The starting design is a nanobody modelled against the chemotaxis protein CheW from a Planctomycetales bacterium. It sits on a surface made largely of strands, with CDR2 covering a hydrophobic patch, CDR1 supplying a negative charge and CDR3 reaching toward nearby loops.

Target sequence: MVAMTQDRVCIGADEVQLVTFYCGDVLLGLRIEQVQEINRQTTVTPVPEASDFVSGAINLRGELATVIDLNKVLGLARPSITKKTRNVMVTQEKELIGLLVDSVSDIITVPVTDLVESPANVIGIDARFFQKVYVTPDNIVVLLELDEVIQQNE

Starting nanobody: EVQLVESGGGLVQPGGSLRLSCTTSTSSFSSLEMGWYRQAPGKQRELVASIILRVFTDYADSMKGRFTISRDNARNTVFLEMNNLTTEDTAVYYCNANNPYPYADDEEYWGQGTQVTVSS

Co-folded model of the target and the binder:
Amino acid sequence: MVAMTQDRVCIGADEVQLVTFYCGDVLLGLRIEQVQEINRQTTVTPVPEASDFVSGAINLRGELATVIDLNKVLGLARPSITKKTRNVMVTQEKELIGLLVDSVSDIITVPVTDLVESPANVIGIDARFFQKVYVTPDNIVVLLELDEVIQQNE
Amino acid sequence: EVQLVESGGGLVQPGGSLRLSCTTSTSSFSSLEMGWYRQAPGKQRELVASIILRVFTDYADSMKGRFTISRDNARNTVFLEMNNLTTEDTAVYYCNANNPYPYADDEEYWGQGTQVTVSS
């Protein structure tokens, strides 16, 4: 399968595409270039002696990928796994890592100038986990600081 | 209500190929998570492939490399290309659609299914 990752919209230098998803009531985003895949493999193999933030591991195409419980990292309630639960797969230092999220939402295109710095702790999440937000009249999209989230697992 | 109509099933010899199509009645097709499932006689229904957020594909491990899911939003159609078929691929194939939004009701829709039979 090739076409779906190649269907990402080529946009101008003054815009970015965000993949958005929910943990609890918090709407989060990552740049689309940071997301390798999204899958439904939410049944995980336990990883002995892993940190409390690790949900487990999954087998992707013969390779193991660690799945991080994003709700736990962010200090949010840990809801039960549902049929809407997804892994958002990202790459850190050539390692494939999954972020367990409550649901996906959409891919949105936003002007870079609309990404603003967030006041610390406004949404009940430690500001180290995000540097920018996208604010609309109806909601706030919190741009996740991926390096900080993954560093918690180390 | 979303209605899903599958086509393209039939009888094929081992090693052959088929392309399944699923056309939906809704103009909001591009917002749905679309997929293909199959059920062989005496087996549970299993995922074959799905498309998430219009761009991210998910395949059951046993299907990848041989099967390809794609979608044509202009025609409200999702496809499953099946290559190098074996008798173990014989099943009824179902098109599936669901609303990915977290607070939506469990809005899940199924087609009637199309039979794929692989035999020599």

Every structure and outcome here is computed, and none comes from a measurement. Residues are numbered sequentially along each chain, not by an antibody scheme. Each design mutates the parent sequence, meaning the best nanobody so far.

## Glu33 to Tyr

Mutating Glu33 to Tyr in CDR1 is disfavored by the calculation. The glutamate forms salt bridges with the target's Arg40 and Arg86, while the mutant has no reliable placement. A neutral ring is probably a poor partner for two positive charges.

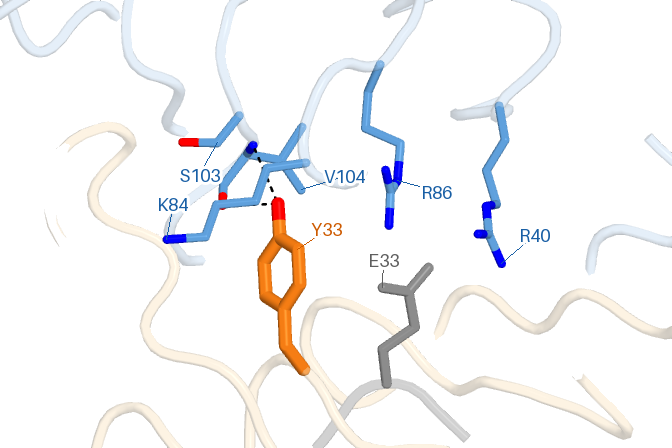
Glu33 to Tyr near target Arg40 and Arg86, with the old side chain gray, the new one orange and target residues blue. Only one of the repeated predictions is pictured each time, with dashes for its possible hydrogen bonds; the discussion ignores those that don't recur across predictions.

## Arg54 to Leu

The calculation strongly disfavors Arg54 to Leu in CDR2. Arginine pairs with the target's Asp106, a salt bridge leucine cannot make, which may be why the nanobody's position becomes uncertain.

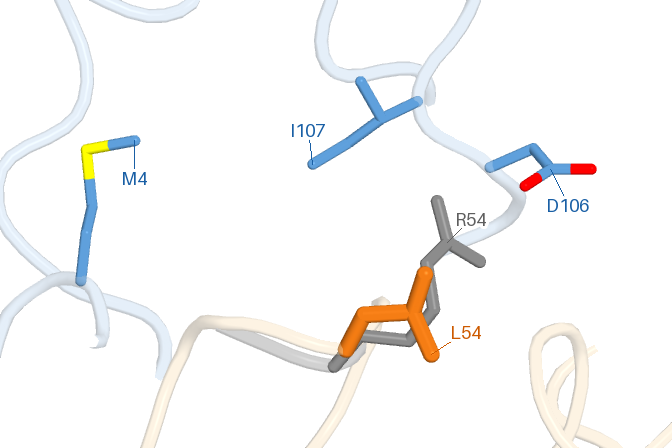
Arg54 to Leu beside target Asp106 and Ile107.

## Leu53 to Ile

Next door, Leu53 to Ile is heavily disfavored. Leucine nestles among the target's Ile38, Val104, Asp106 and Ile107, but isoleucine yields no convincing complex. Both are hydrophobic and equal in size, so the likely problem is shape: isoleucine branches closer to the backbone.

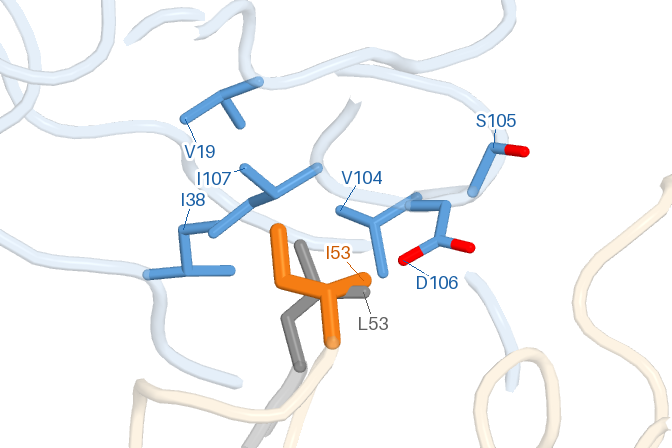
Leu53 to Ile among target Ile38, Val104 and Ile107.

## Glu108 to Arg

In CDR3, Glu108 to Arg comes out disfavored. The glutamate makes a salt bridge with the target's Lys83, so reversing its charge plausibly turns attraction into repulsion. The mutant's pose is too uncertain to confirm this.

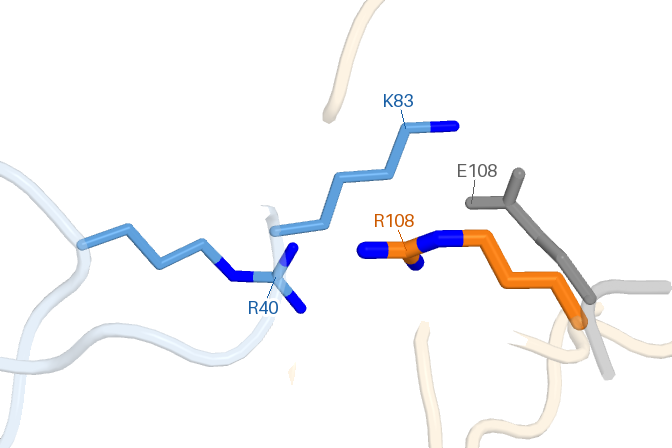
Glu108 to Arg near target Arg40 and Lys83.

## Phe56 to Ile

Phe56 to Ile is disfavored by a wide margin. This CDR2 ring lies against the target's Val19, Val35, Glu37 and Ile38, and without it no clear binding mode emerges. Isoleucine may be too small to cover the patch.

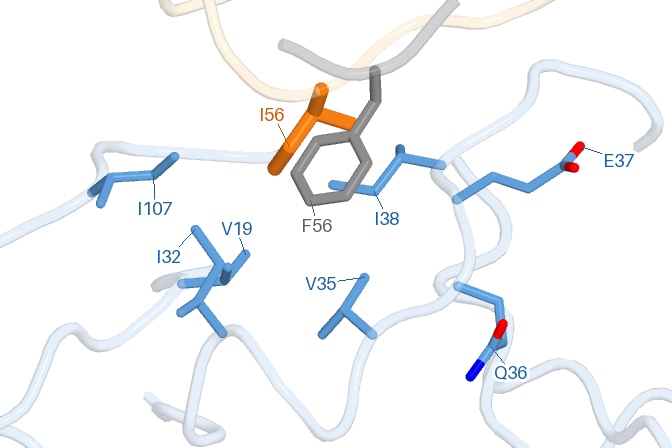
Phe56 to Ile facing target Val19, Val35 and Ile38.

## Phe56 to Val

At the same position, the calculation strongly disfavors Phe56 to Val. Valine offers still less surface to replace the ring's contacts, and the placement is again doubtful. Hydrophobic character alone seems insufficient here.

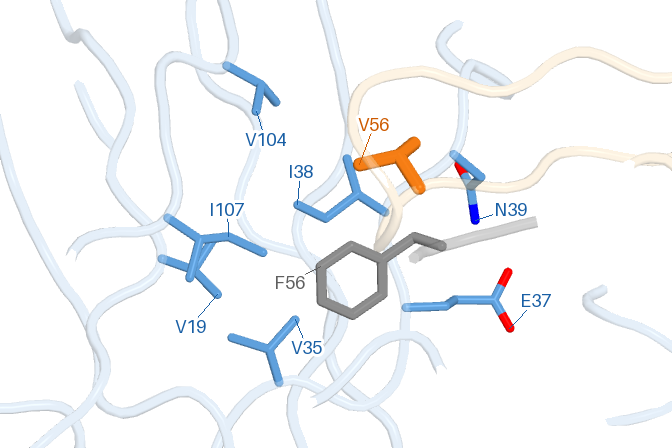
Phe56 to Val facing target Val19, Glu37 and Ile38.

## Pro100 to Ile

Pro100 to Ile, in CDR3, is favored by the calculation. Proline only grazes the target's Lys84, Ser103 and Val104, whereas isoleucine rests against Val104. Its longer nonpolar side chain probably fills space that proline leaves open. Ile100 joins the parent sequence.

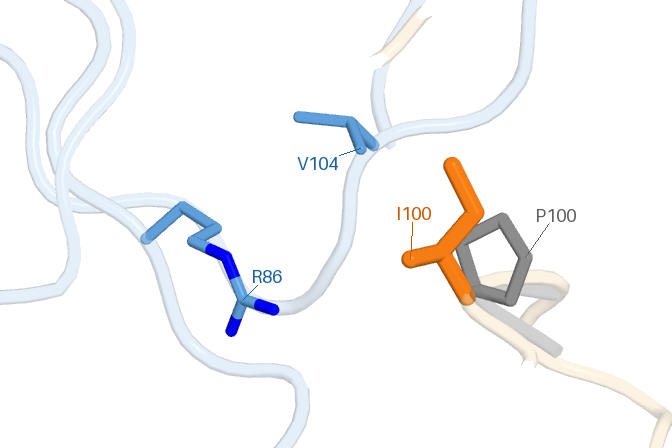
Pro100 to Ile next to target Arg86 and Val104.

## Tyr101 to Arg and Pro102 to Arg

The calculation favors the pairing of Tyr101 to Arg with Pro102 to Arg. Position 101 keeps its backbone hydrogen bond to the target's Lys84. Arg102 lies against the target's Tyr22, as proline does, and adds a hydrogen bond to the Gly24 backbone and a salt bridge with Asp25.

Arginine's long stem and charged tip seem well suited to an aromatic ring beside an acidic loop, although this design cannot separate the two mutations. Both are carried forward.

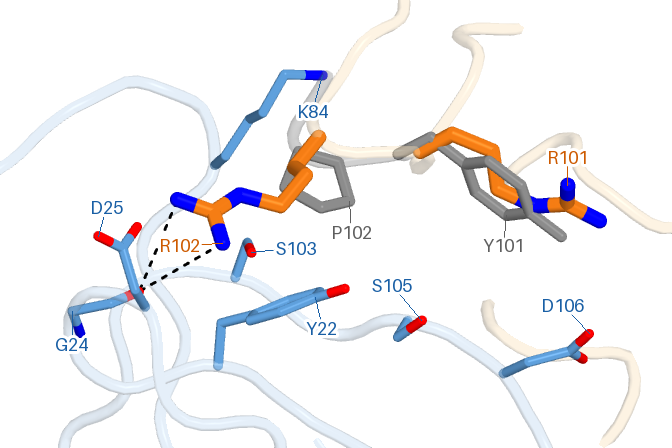
Tyr101 to Arg and Pro102 to Arg with target Tyr22, Gly24, Asp25 and Lys84.

## Asn99 to Arg

In the same loop, Asn99 to Arg is sharply disfavored. Asparagine makes a backbone hydrogen bond to the target's Lys84, while arginine finds no lasting contact. The nanobody's Ile100 now touches that lysine, but its Ile52 loses contact with the target's Val104, suggesting that the disturbance spreads beyond CDR3.

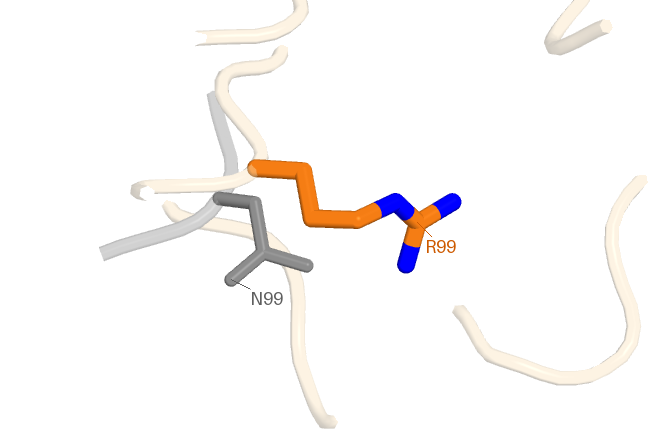
Asn99 to Arg, with no target residue near enough to draw.

## Glu33 to Tyr and Leu53 to Arg

Combining Glu33 to Tyr with Leu53 to Arg gives a strongly disfavored design that cannot be placed reliably. It gives up the charge that pairs with the target's Arg40 and Arg86, as well as the leucine that meets Val104, Asp106 and Ile107. Burying arginine in that mostly nonpolar site could be costly, but its effect is not isolated.

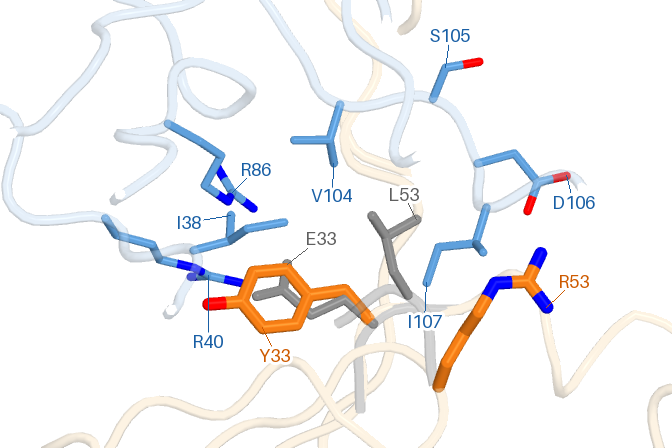
Glu33 to Tyr and Leu53 to Arg, overlaid on the parent's pose, near target Arg40, Arg86, Val104 and Ile107.

## Asp58 to Asn

The CDR2 mutation Asp58 to Asn is favored. Aspartate touches the target's Asn39 but sits close to Glu37, another negative charge. Asparagine instead hydrogen bonds to the backbone of the target's Ile38. The amide likely helps by removing repulsion and supplying a hydrogen bond donor at almost the same size. The parent sequence now includes Asn58.

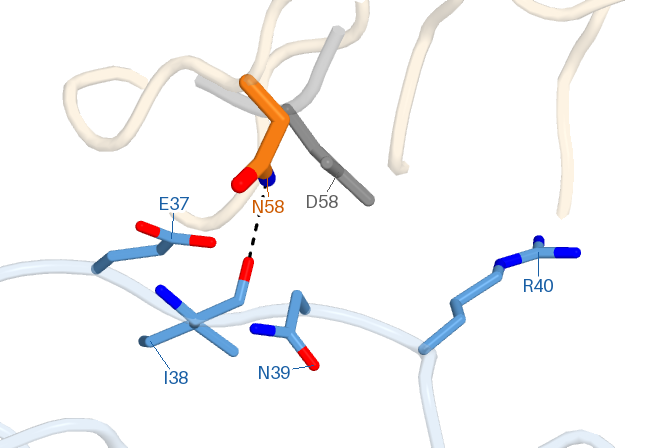
Asp58 to Asn alongside target Glu37, Ile38 and Asn39.

## Glu33 to Tyr and Phe56 to Trp

Together, Glu33 to Tyr and Phe56 to Trp are heavily disfavored, leaving no trustworthy pose. In the parent, Phe56 contacts the target's Val19, Ile32, Val35, Ile38 and Ile107. Tryptophan may crowd this site, but the glutamate's two salt bridges disappear as well, so the larger ring cannot be judged separately.

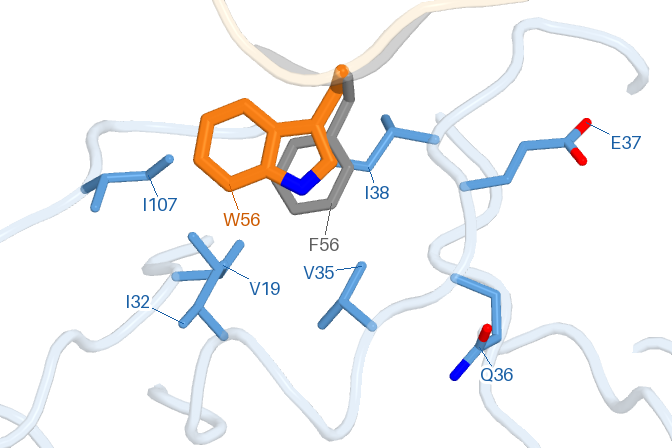
Phe56 to Trp, overlaid on the parent's pose, among target Val19, Ile32, Val35, Ile38 and Ile107.

## Leu53 to Tyr

The calculation strongly disfavors Leu53 to Tyr. Tyrosine still touches the target's Asp106 and Ile107, but trades Ile38 and Val104 for Ser105, hydrogen bonding to its backbone. Although the nanobody's Phe56 gains contact with target Gln36, Ile52 parts from target Arg86 and Val104, and Arg54 loses its salt bridge. The bulkier residue appears to unseat its neighbors, at a cost the new hydrogen bond does not repay.

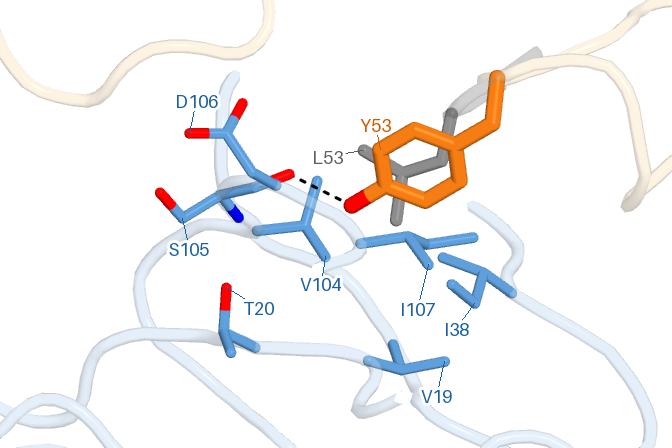
Leu53 to Tyr beside target Val104, Ser105, Asp106 and Ile107.

## Arg102 to Asn

Back in CDR3, Arg102 to Asn is disfavored. Arginine's contacts with the target's Tyr22, Gly24 and Asp25 give way to a faint brush with Lys84, probably because asparagine is short and neutral. The nanobody's Asp105 also loses its backbone hydrogen bond to that lysine, and Glu108 switches its salt bridge from target Arg40 to Lys83.

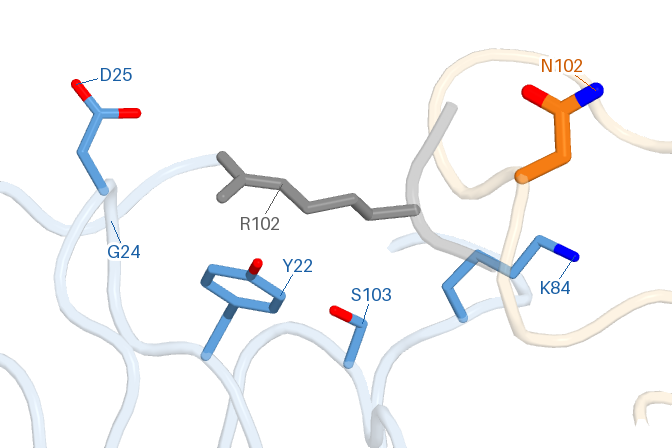
Arg102 to Asn with target Tyr22, Asp25 and Lys84.

## Arg102 to Pro

Mutating Arg102 to Pro, the starting residue, is disfavored by the calculation. Proline keeps the contact with the target's Tyr22 but not those with Gly24 and Asp25, and the bond from nanobody Asp105 to target Lys84 goes too. Because Arg101 stays in place, this comparison shows that Arg102 makes its own predicted contribution.

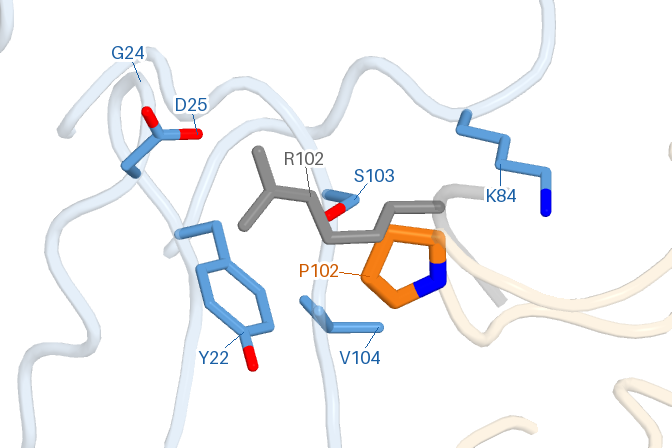
Arg102 to Pro near target Tyr22, Gly24 and Asp25.

## Arg102 to Glu

The calculation disfavors Arg102 to Glu. Glutamate still leans on the target's Tyr22, but the bonds to Gly24 and Asp25 vanish, as does the one from nanobody Asp105 to target Lys84. As with asparagine and proline, the missing ingredient seems to be a positive tip that can reach the acidic loop.

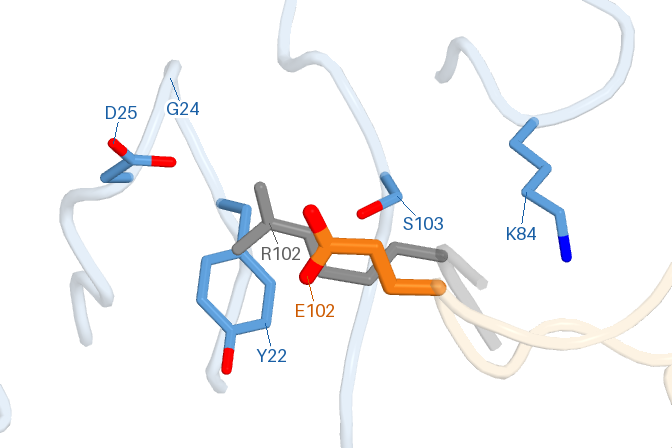
Arg102 to Glu near target Tyr22, Gly24 and Asp25.

## What CheW wants from a binder

The best design carries Asp58 to Asn, Pro100 to Ile, Tyr101 to Arg and Pro102 to Arg. It is strongly favored over the start, and its interface is predicted with confidence.

Final nanobody: EVQLVESGGGLVQPGGSLRLSCTTSTSSFSSLEMGWYRQAPGKQRELVASIILRVFTNYADSMKGRFTISRDNARNTVFLEMNNLTTEDTAVYYCNANNIRRYADDEEYWGQGTQVTVSS

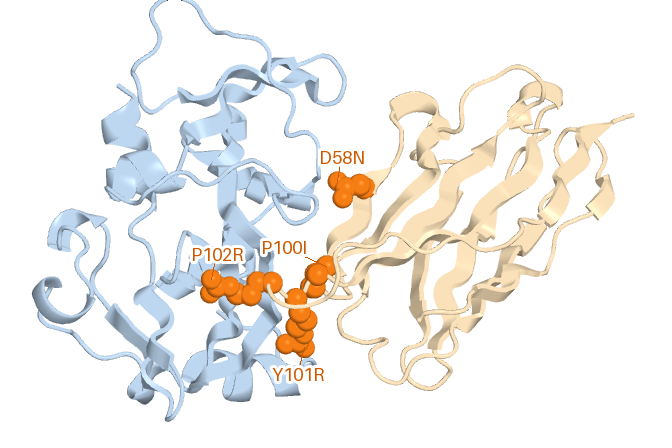
The final complex, with CheW pale blue, the nanobody pale orange and side chains that differ from the start as orange spheres.

The predictions favor a closely fitted hydrophobic center in CDR2. Leu53 and Phe56, supported by Ile52, cover the target's patch around Ile38, Val104 and Ile107, and CDR3's Ile100 extends that packing.

Around this center, they favor matched charges: Glu33 for the target's Arg40 and Arg86, Arg54 for its Asp106, Arg102 for its Asp25, and Glu108 for its Arg40 or Lys83. A neutral amide is preferred to aspartate at position 58, near the target's Glu37. Asn99 is worth keeping for its backbone bond to the target's Lys84. Arg101 bonds to that lysine through the backbone too, and its side chain's value is untested alone.

The changes to avoid, by these calculations, are a differently branched or bulkier residue at 53, a small aliphatic one at 56, arginine at 99, and removing or reversing the paired charges.